# Designing a nanobody against a bacterial Toprim domain-containing protein

The target, a bacterial Toprim domain-containing protein: MAIVNKVIIVEGKSDKKRVQQVIAEPVNIICTHGTMSIDKLDDMIESLYDKQVFVLADSDDEGDRIRNWFKRYLSESEHIFIDKTYCQVANCPKQYLAHVLSKHGFTCKKETPLLPNINNERLVLVNE

The starting nanobody, numbered sequentially along its chain: EVQLVESGGGLVQAGGSLRLSCVASGIDVGINFLAWYRQPPGNERDWVATIWPPLTLLADSVKGRFTVSRDNAKNTLYLQMNSLEPEDTATYYCWDDEDQIWGQGTLVTVSS

Every structure and outcome here was computed, and none was measured.

## The CDR2 and CDR3 loops

In round 1, with p.Trp52Phe/p.Asp97Glu, binding was predicted to weaken. The binder's Trp52, in CDR2, had rested against target Tyr86, Cys87, Pro93 and Tyr96. Its Asp97, in CDR3, had touched target Pro93 and hydrogen-bonded to the backbone of Lys94 and Gln95. The variant could not be placed reliably, perhaps because a smaller ring covered less surface or a longer acid overshot its partners.

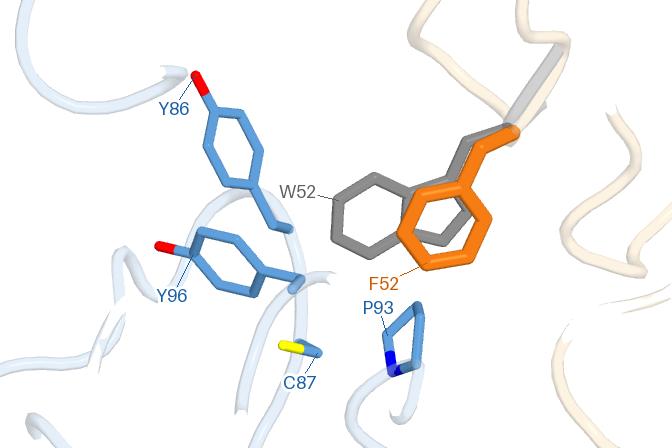
The p.Trp52Phe change is overlaid on the earlier pose beside target Tyr86, Cys87, Pro93 and Tyr96, with the old side chain gray, the new one orange and the target blue. In every panel, a dashed line is a polar contact in that particular model; the text goes by what most predictions agree on, which may be fewer bonds.

In round 2, p.Asp28Ser/p.Pro54Gly was expected to lower affinity. Asp28, in CDR1, had made no lasting contact, and Pro54, in CDR2, had only grazed target Leu125 and Val126. These contacts did not explain why the pose became uncertain, although glycine may have loosened the loop.

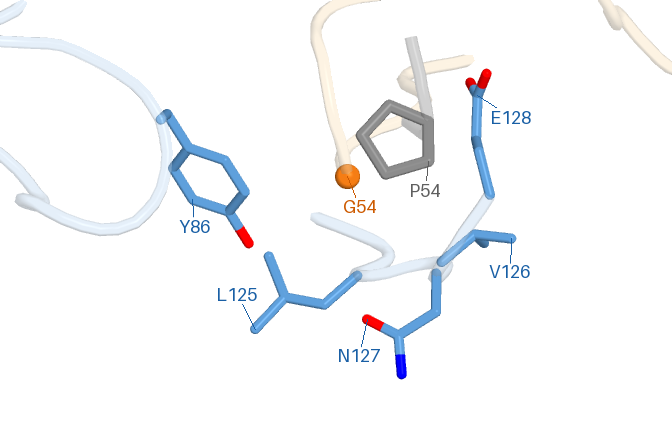
The p.Pro54Gly change is shown near target Tyr86, Leu125 and Val126.

With p.Thr56Ile/p.Gln100Val in round 3, the modelled association seemed to deteriorate. Thr56 had lain against target Val126, while Gln100, in CDR3, had hydrogen-bonded to target Thr112. No dependable pose emerged, possibly because valine's side chain cannot form that bond.

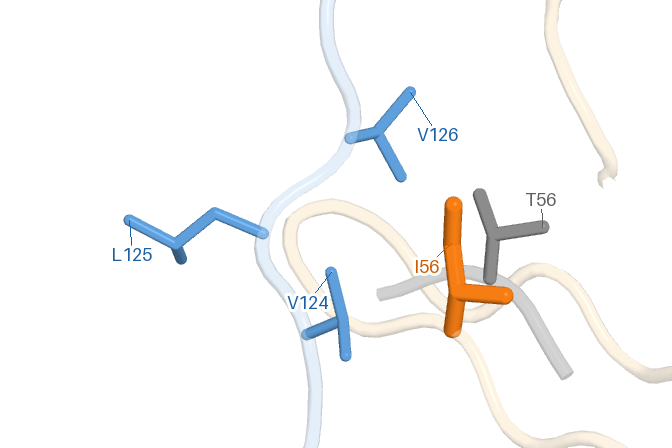
The p.Thr56Ile change is shown beside target Val124, Leu125 and Val126.

Round 4 introduced p.Leu55Pro/p.Asp97His, and predicted binding weakened. Leu55 had nestled against target Tyr86 and Leu125. Proline restricts the backbone, and histidine lacks the carboxylate that suits backbone NH groups, so either could have unsettled the pose.

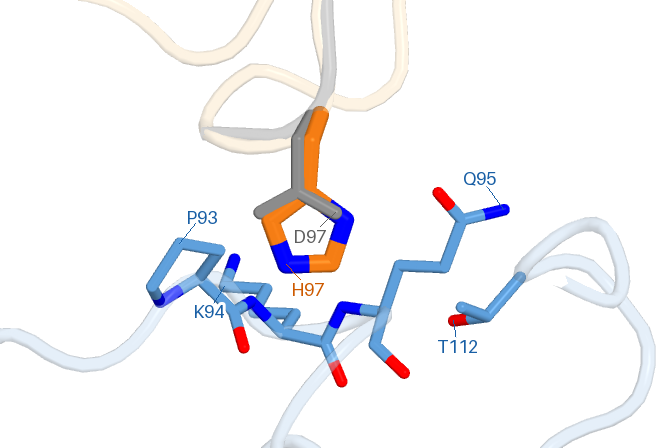
The p.Asp97His change is overlaid on the earlier pose near target Pro93, Lys94 and Gln95.

For p.Trp52Asn/p.Asp97Glu in round 5, computed affinity fell, with no clear placement on the target. Small, polar asparagine was presumably a poor cover for target Tyr86 and Pro93, but Glu97, shared with round 1, could have accounted for both results.

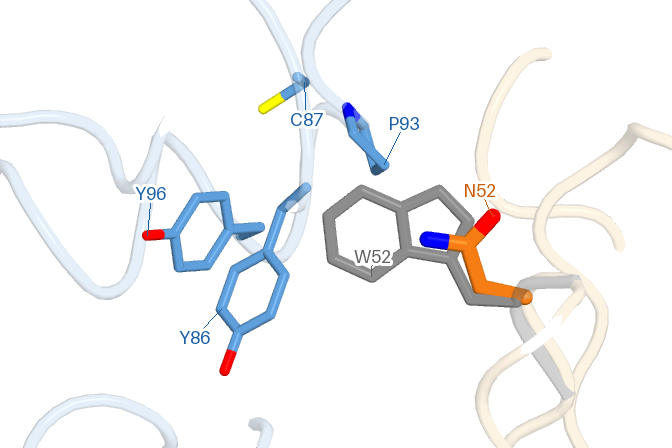
The p.Trp52Asn change is overlaid on the earlier pose near target Tyr86, Cys87, Pro93 and Tyr96.

With p.Leu55Gly/p.Leu57Tyr in round 6, the predicted association appeared to worsen. Glycine removed the side chain that had met target Tyr86 and Leu125, and tyrosine put a polar-tipped ring where leucine had met target Leu123. The pose was unresolved, and the starting design remained the current lead.

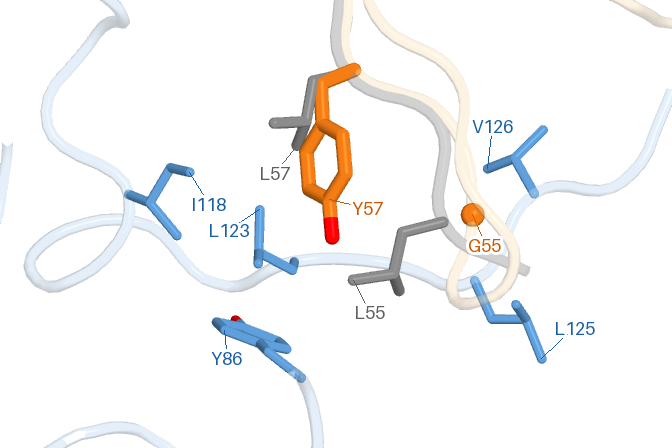
The p.Leu55Gly/p.Leu57Tyr changes are overlaid on the earlier pose near target Tyr86, Ile118, Leu123 and Leu125.

## CDR1 and the other binding loops

In round 7, with p.Phe33Trp/p.Pro53Lys, predicted binding improved greatly. Phe33, in CDR1, had leaned on target Pro93 and Gln95. Tryptophan kept the Pro93 contact, reached Tyr86 and hydrogen-bonded to Gln95, plausibly benefiting from its broader ring and indole NH. Lys53 merely brushed target Val126, whereas proline had made no regular contact.

The gain came although the binder's Trp47, Trp52 and Leu55 lost touch with target Leu115, Tyr96 and Leu125, respectively. Both changes entered the current lead, their contributions unseparated.

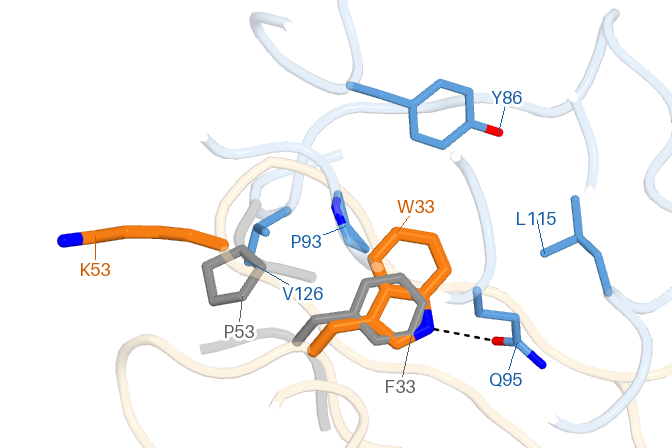
The p.Phe33Trp/p.Pro53Lys changes are shown with target Tyr86, Pro93, Gln95 and Val126.

In round 8, p.Leu55Phe/p.Glu98Asp was expected to reduce affinity sharply. Glu98, in CDR3, had formed a salt bridge with target Arg18 and a hydrogen bond from its own backbone to Lys94. The variant had no trustworthy pose. Aspartate may have been too short for the bridge, or phenylalanine too bulky beside target Tyr86.

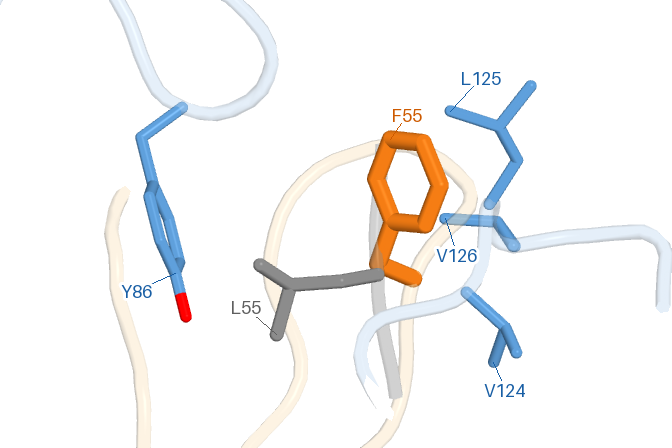
The p.Leu55Phe change is overlaid on the earlier pose near target Tyr86 and Leu125.

With p.Pro54Lys/p.Thr56Ile in round 9, the modelled association seemed to hold. Pro54 had made backbone-to-backbone hydrogen bonds with target Leu125 and Val126, and lysine kept only the latter. Isoleucine settled more fully against Val126 than threonine had, but the binder's Trp33 lost target Tyr86. Gains and losses may have cancelled, and neither change was kept.

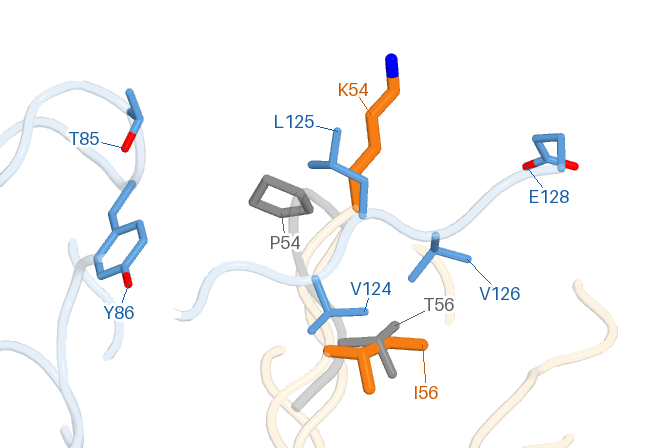
The p.Pro54Lys/p.Thr56Ile changes are shown near target Val124, Leu125 and Val126.

Round 10 brought p.Leu55Val/p.Asp97Ser, and predicted binding weakened markedly, leaving the pose in doubt. Valine offered less reach toward target Tyr86, while short, neutral serine probably could not reproduce aspartate's bonds to the target backbone.

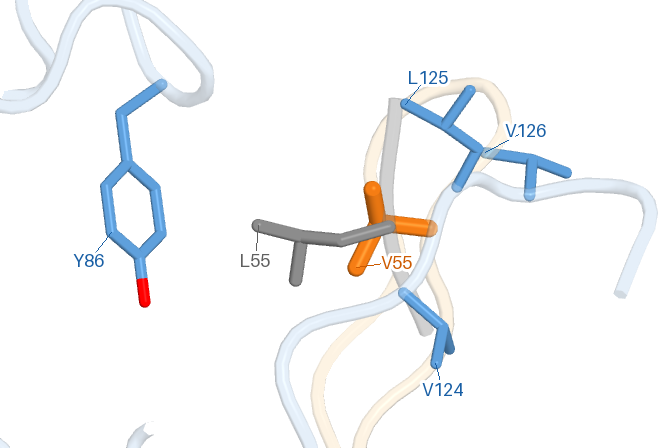
The p.Leu55Val change is overlaid on the earlier pose near target Tyr86 and Leu125.

For p.Trp95Tyr/p.Asp97Tyr in round 11, computed affinity dropped steeply. The binder's Trp95, in CDR3, had lain against target Gln95 and Pro113. Shrinking that ring while replacing the nearby acid with a bulky one may have disrupted the fit, and no convincing pose was found.

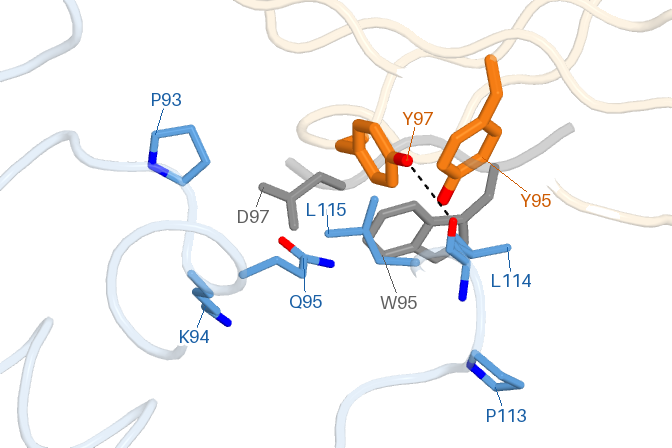
The p.Trp95Tyr/p.Asp97Tyr changes are shown near target Pro93, Lys94, Gln95 and Pro113.

With p.Leu57Met/p.Glu98Asp in round 12, the predicted association deteriorated badly, and placement was uncertain. Leu57 had contacted target Ile118 and Leu123, a nonpolar patch that methionine might also suit. Suspicion therefore fell on the shortened acid facing target Arg18, as in round 8, though that change was never tested alone.

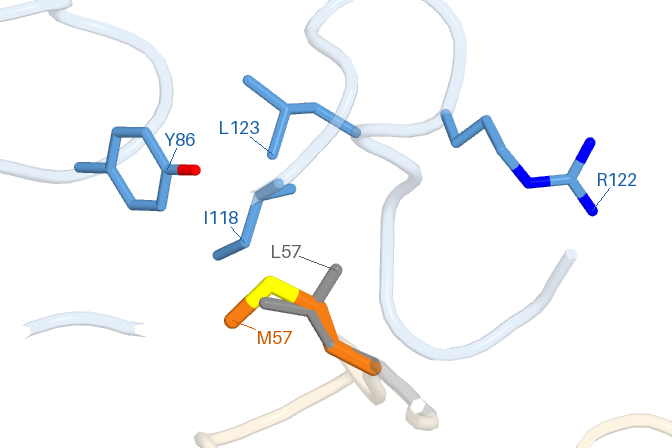
The p.Leu57Met change is overlaid on the earlier pose near target Ile118 and Leu123.

In round 13, with p.Trp33Phe/p.Leu58Tyr, binding was predicted to weaken greatly, and no reliable pose remained. Phenylalanine lacked the NH available for bonding to target Gln95, while Leu58, in CDR2, had had no consistent partner. This supported a role for Trp33, although Tyr58 could have done its own harm.

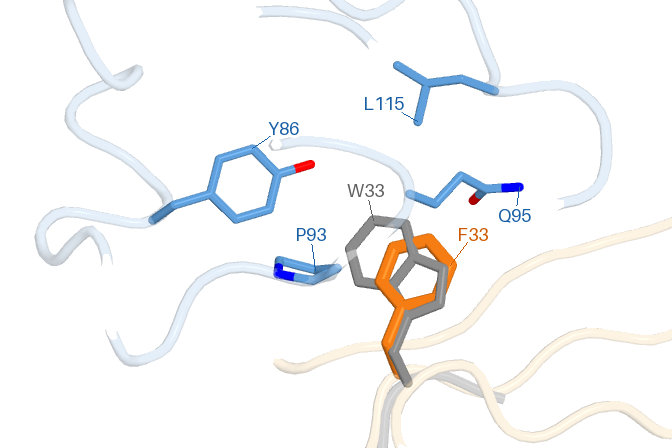
The p.Trp33Phe change is shown with target Tyr86, Pro93 and Gln95.

## CDR2 and the target's C-terminal loop

In round 14, p.Pro54Lys/p.Leu57Phe was expected to raise affinity. Lys54 gave up proline's backbone bonds and only skimmed target Leu123 and Val124. Phe57 retained target Ile118 but lost Leu123. The contacts did not readily explain the gain, though a ring may have suited the nonpolar Ile118. Both changes joined the current lead.

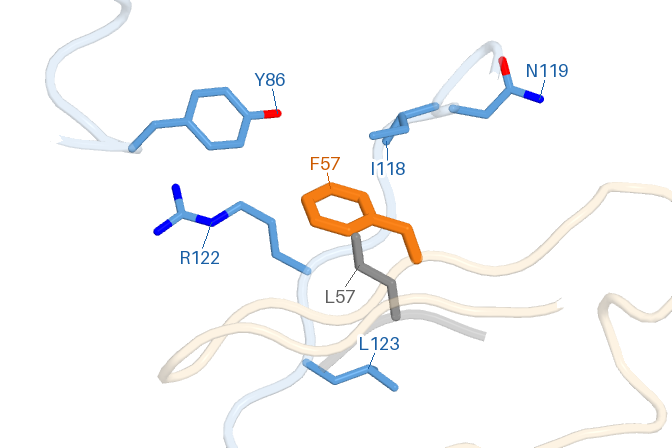
The p.Leu57Phe change is shown near target Ile118, Arg122 and Leu123.

With p.Thr56Asn/p.Phe57Trp in round 15, the modelled association seemed to improve. Thr56 had only lightly touched target Glu121, Arg122 and Leu123. Asn56 lay against Leu123 and Leu125 and formed a backbone-to-backbone hydrogen bond with Leu123. At binder position 57, tryptophan exchanged target Ile118 for Arg122, whose flat, charged group can favor an aromatic face. Closer backbone pairing and this new contact may both have helped, and the variant became the current lead.

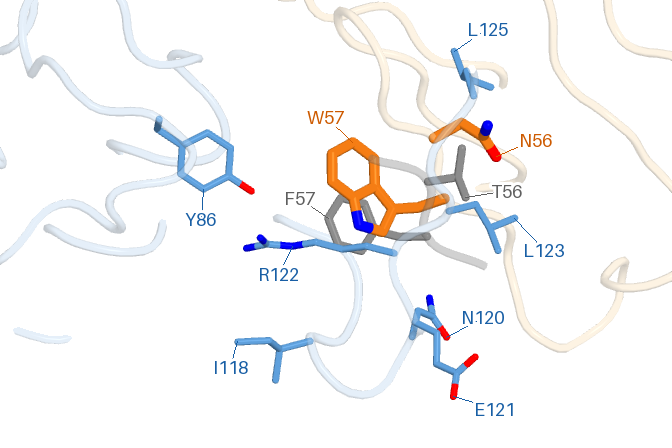
The p.Thr56Asn/p.Phe57Trp changes are shown with target Ile118, Arg122, Leu123 and Leu125.

Round 16 tested p.Asn56Asp/p.Asp97Tyr, and predicted binding weakened severely. Aspartate placed a charge where asparagine had met target Leu123 and Leu125, and tyrosine removed the acid that had bonded to the backbone of target Lys94 and Gln95. Either might explain the lack of a settled pose.

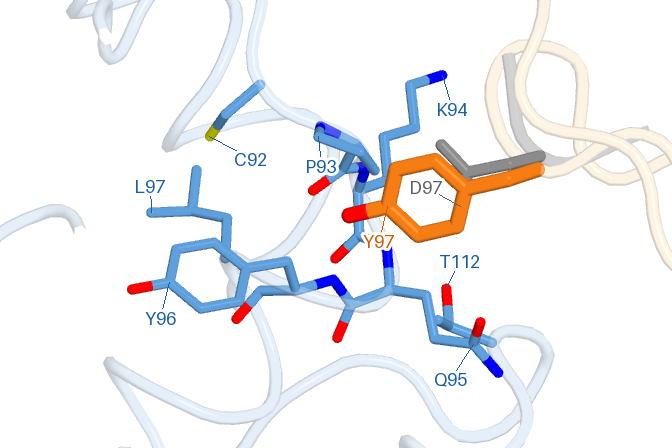
The p.Asp97Tyr change is overlaid on the earlier pose near target Pro93, Lys94 and Gln95.

For p.Lys54Arg/p.Leu55Met in round 17, computed affinity stayed about level. Lys54 had by then been pairing its backbone with that of target Leu125, whereas arginine found no stable partner. Methionine rested on target Thr85, which leucine had only grazed. The pose shifted, perhaps trading one contact for another, and neither change was retained.

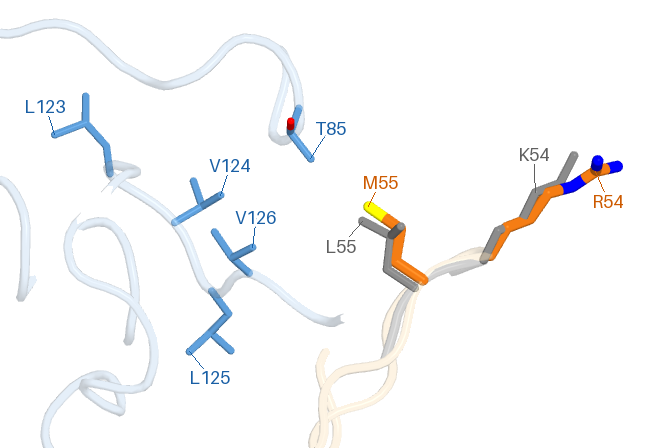
The p.Lys54Arg/p.Leu55Met changes are shown near target Thr85, Leu123 and Leu125.

## What the target wants from a binder

The best design came from round 15 and carried p.Phe33Trp/p.Pro53Lys/p.Pro54Lys/p.Thr56Asn/p.Leu57Trp. It had a confidently modelled interface and was predicted to bind far better than the start.

Its sequence was: EVQLVESGGGLVQAGGSLRLSCVASGIDVGINWLAWYRQPPGNERDWVATIWKKLNWLADSVKGRFTVSRDNAKNTLYLQMNSLEPEDTATYYCWDDEDQIWGQGTLVTVSS

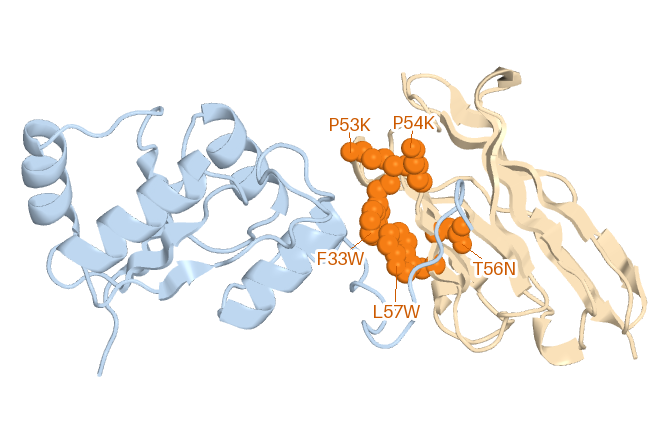
The final complex shows the target in pale blue, the binder in pale orange and the side chains that differ from the start as orange spheres.

The predictions favored broad aromatic side chains over the target's loops: binder Trp33 and Trp52 at target Tyr86, and binder Trp95 and Trp102 at target Pro113. Trp33 also covered target Pro93 and, like the framework's Tyr37, hydrogen-bonded to target Gln95.

In CDR3, they favored polar groups of particular reach: Asp97 for the backbone of target Lys94 and Gln95, Glu98 for target Arg18, and Gln100 for target Thr112. CDR2 allowed more variation and fared best with Lys54 and neutral Asn56 pairing their backbones with target Leu125 and Leu123, and Trp57 against target Arg122.

Changes to avoid were smaller side chains at binder positions 33, 52 and 95, a shorter acid at 98, valine at 100 and any tested replacement of Asp97. Position 55 accommodated leucine or methionine, while variants with glycine, proline, valine or phenylalanine there fared worse. Because every round combined two changes, these predicted preferences remained inferences about individual residues.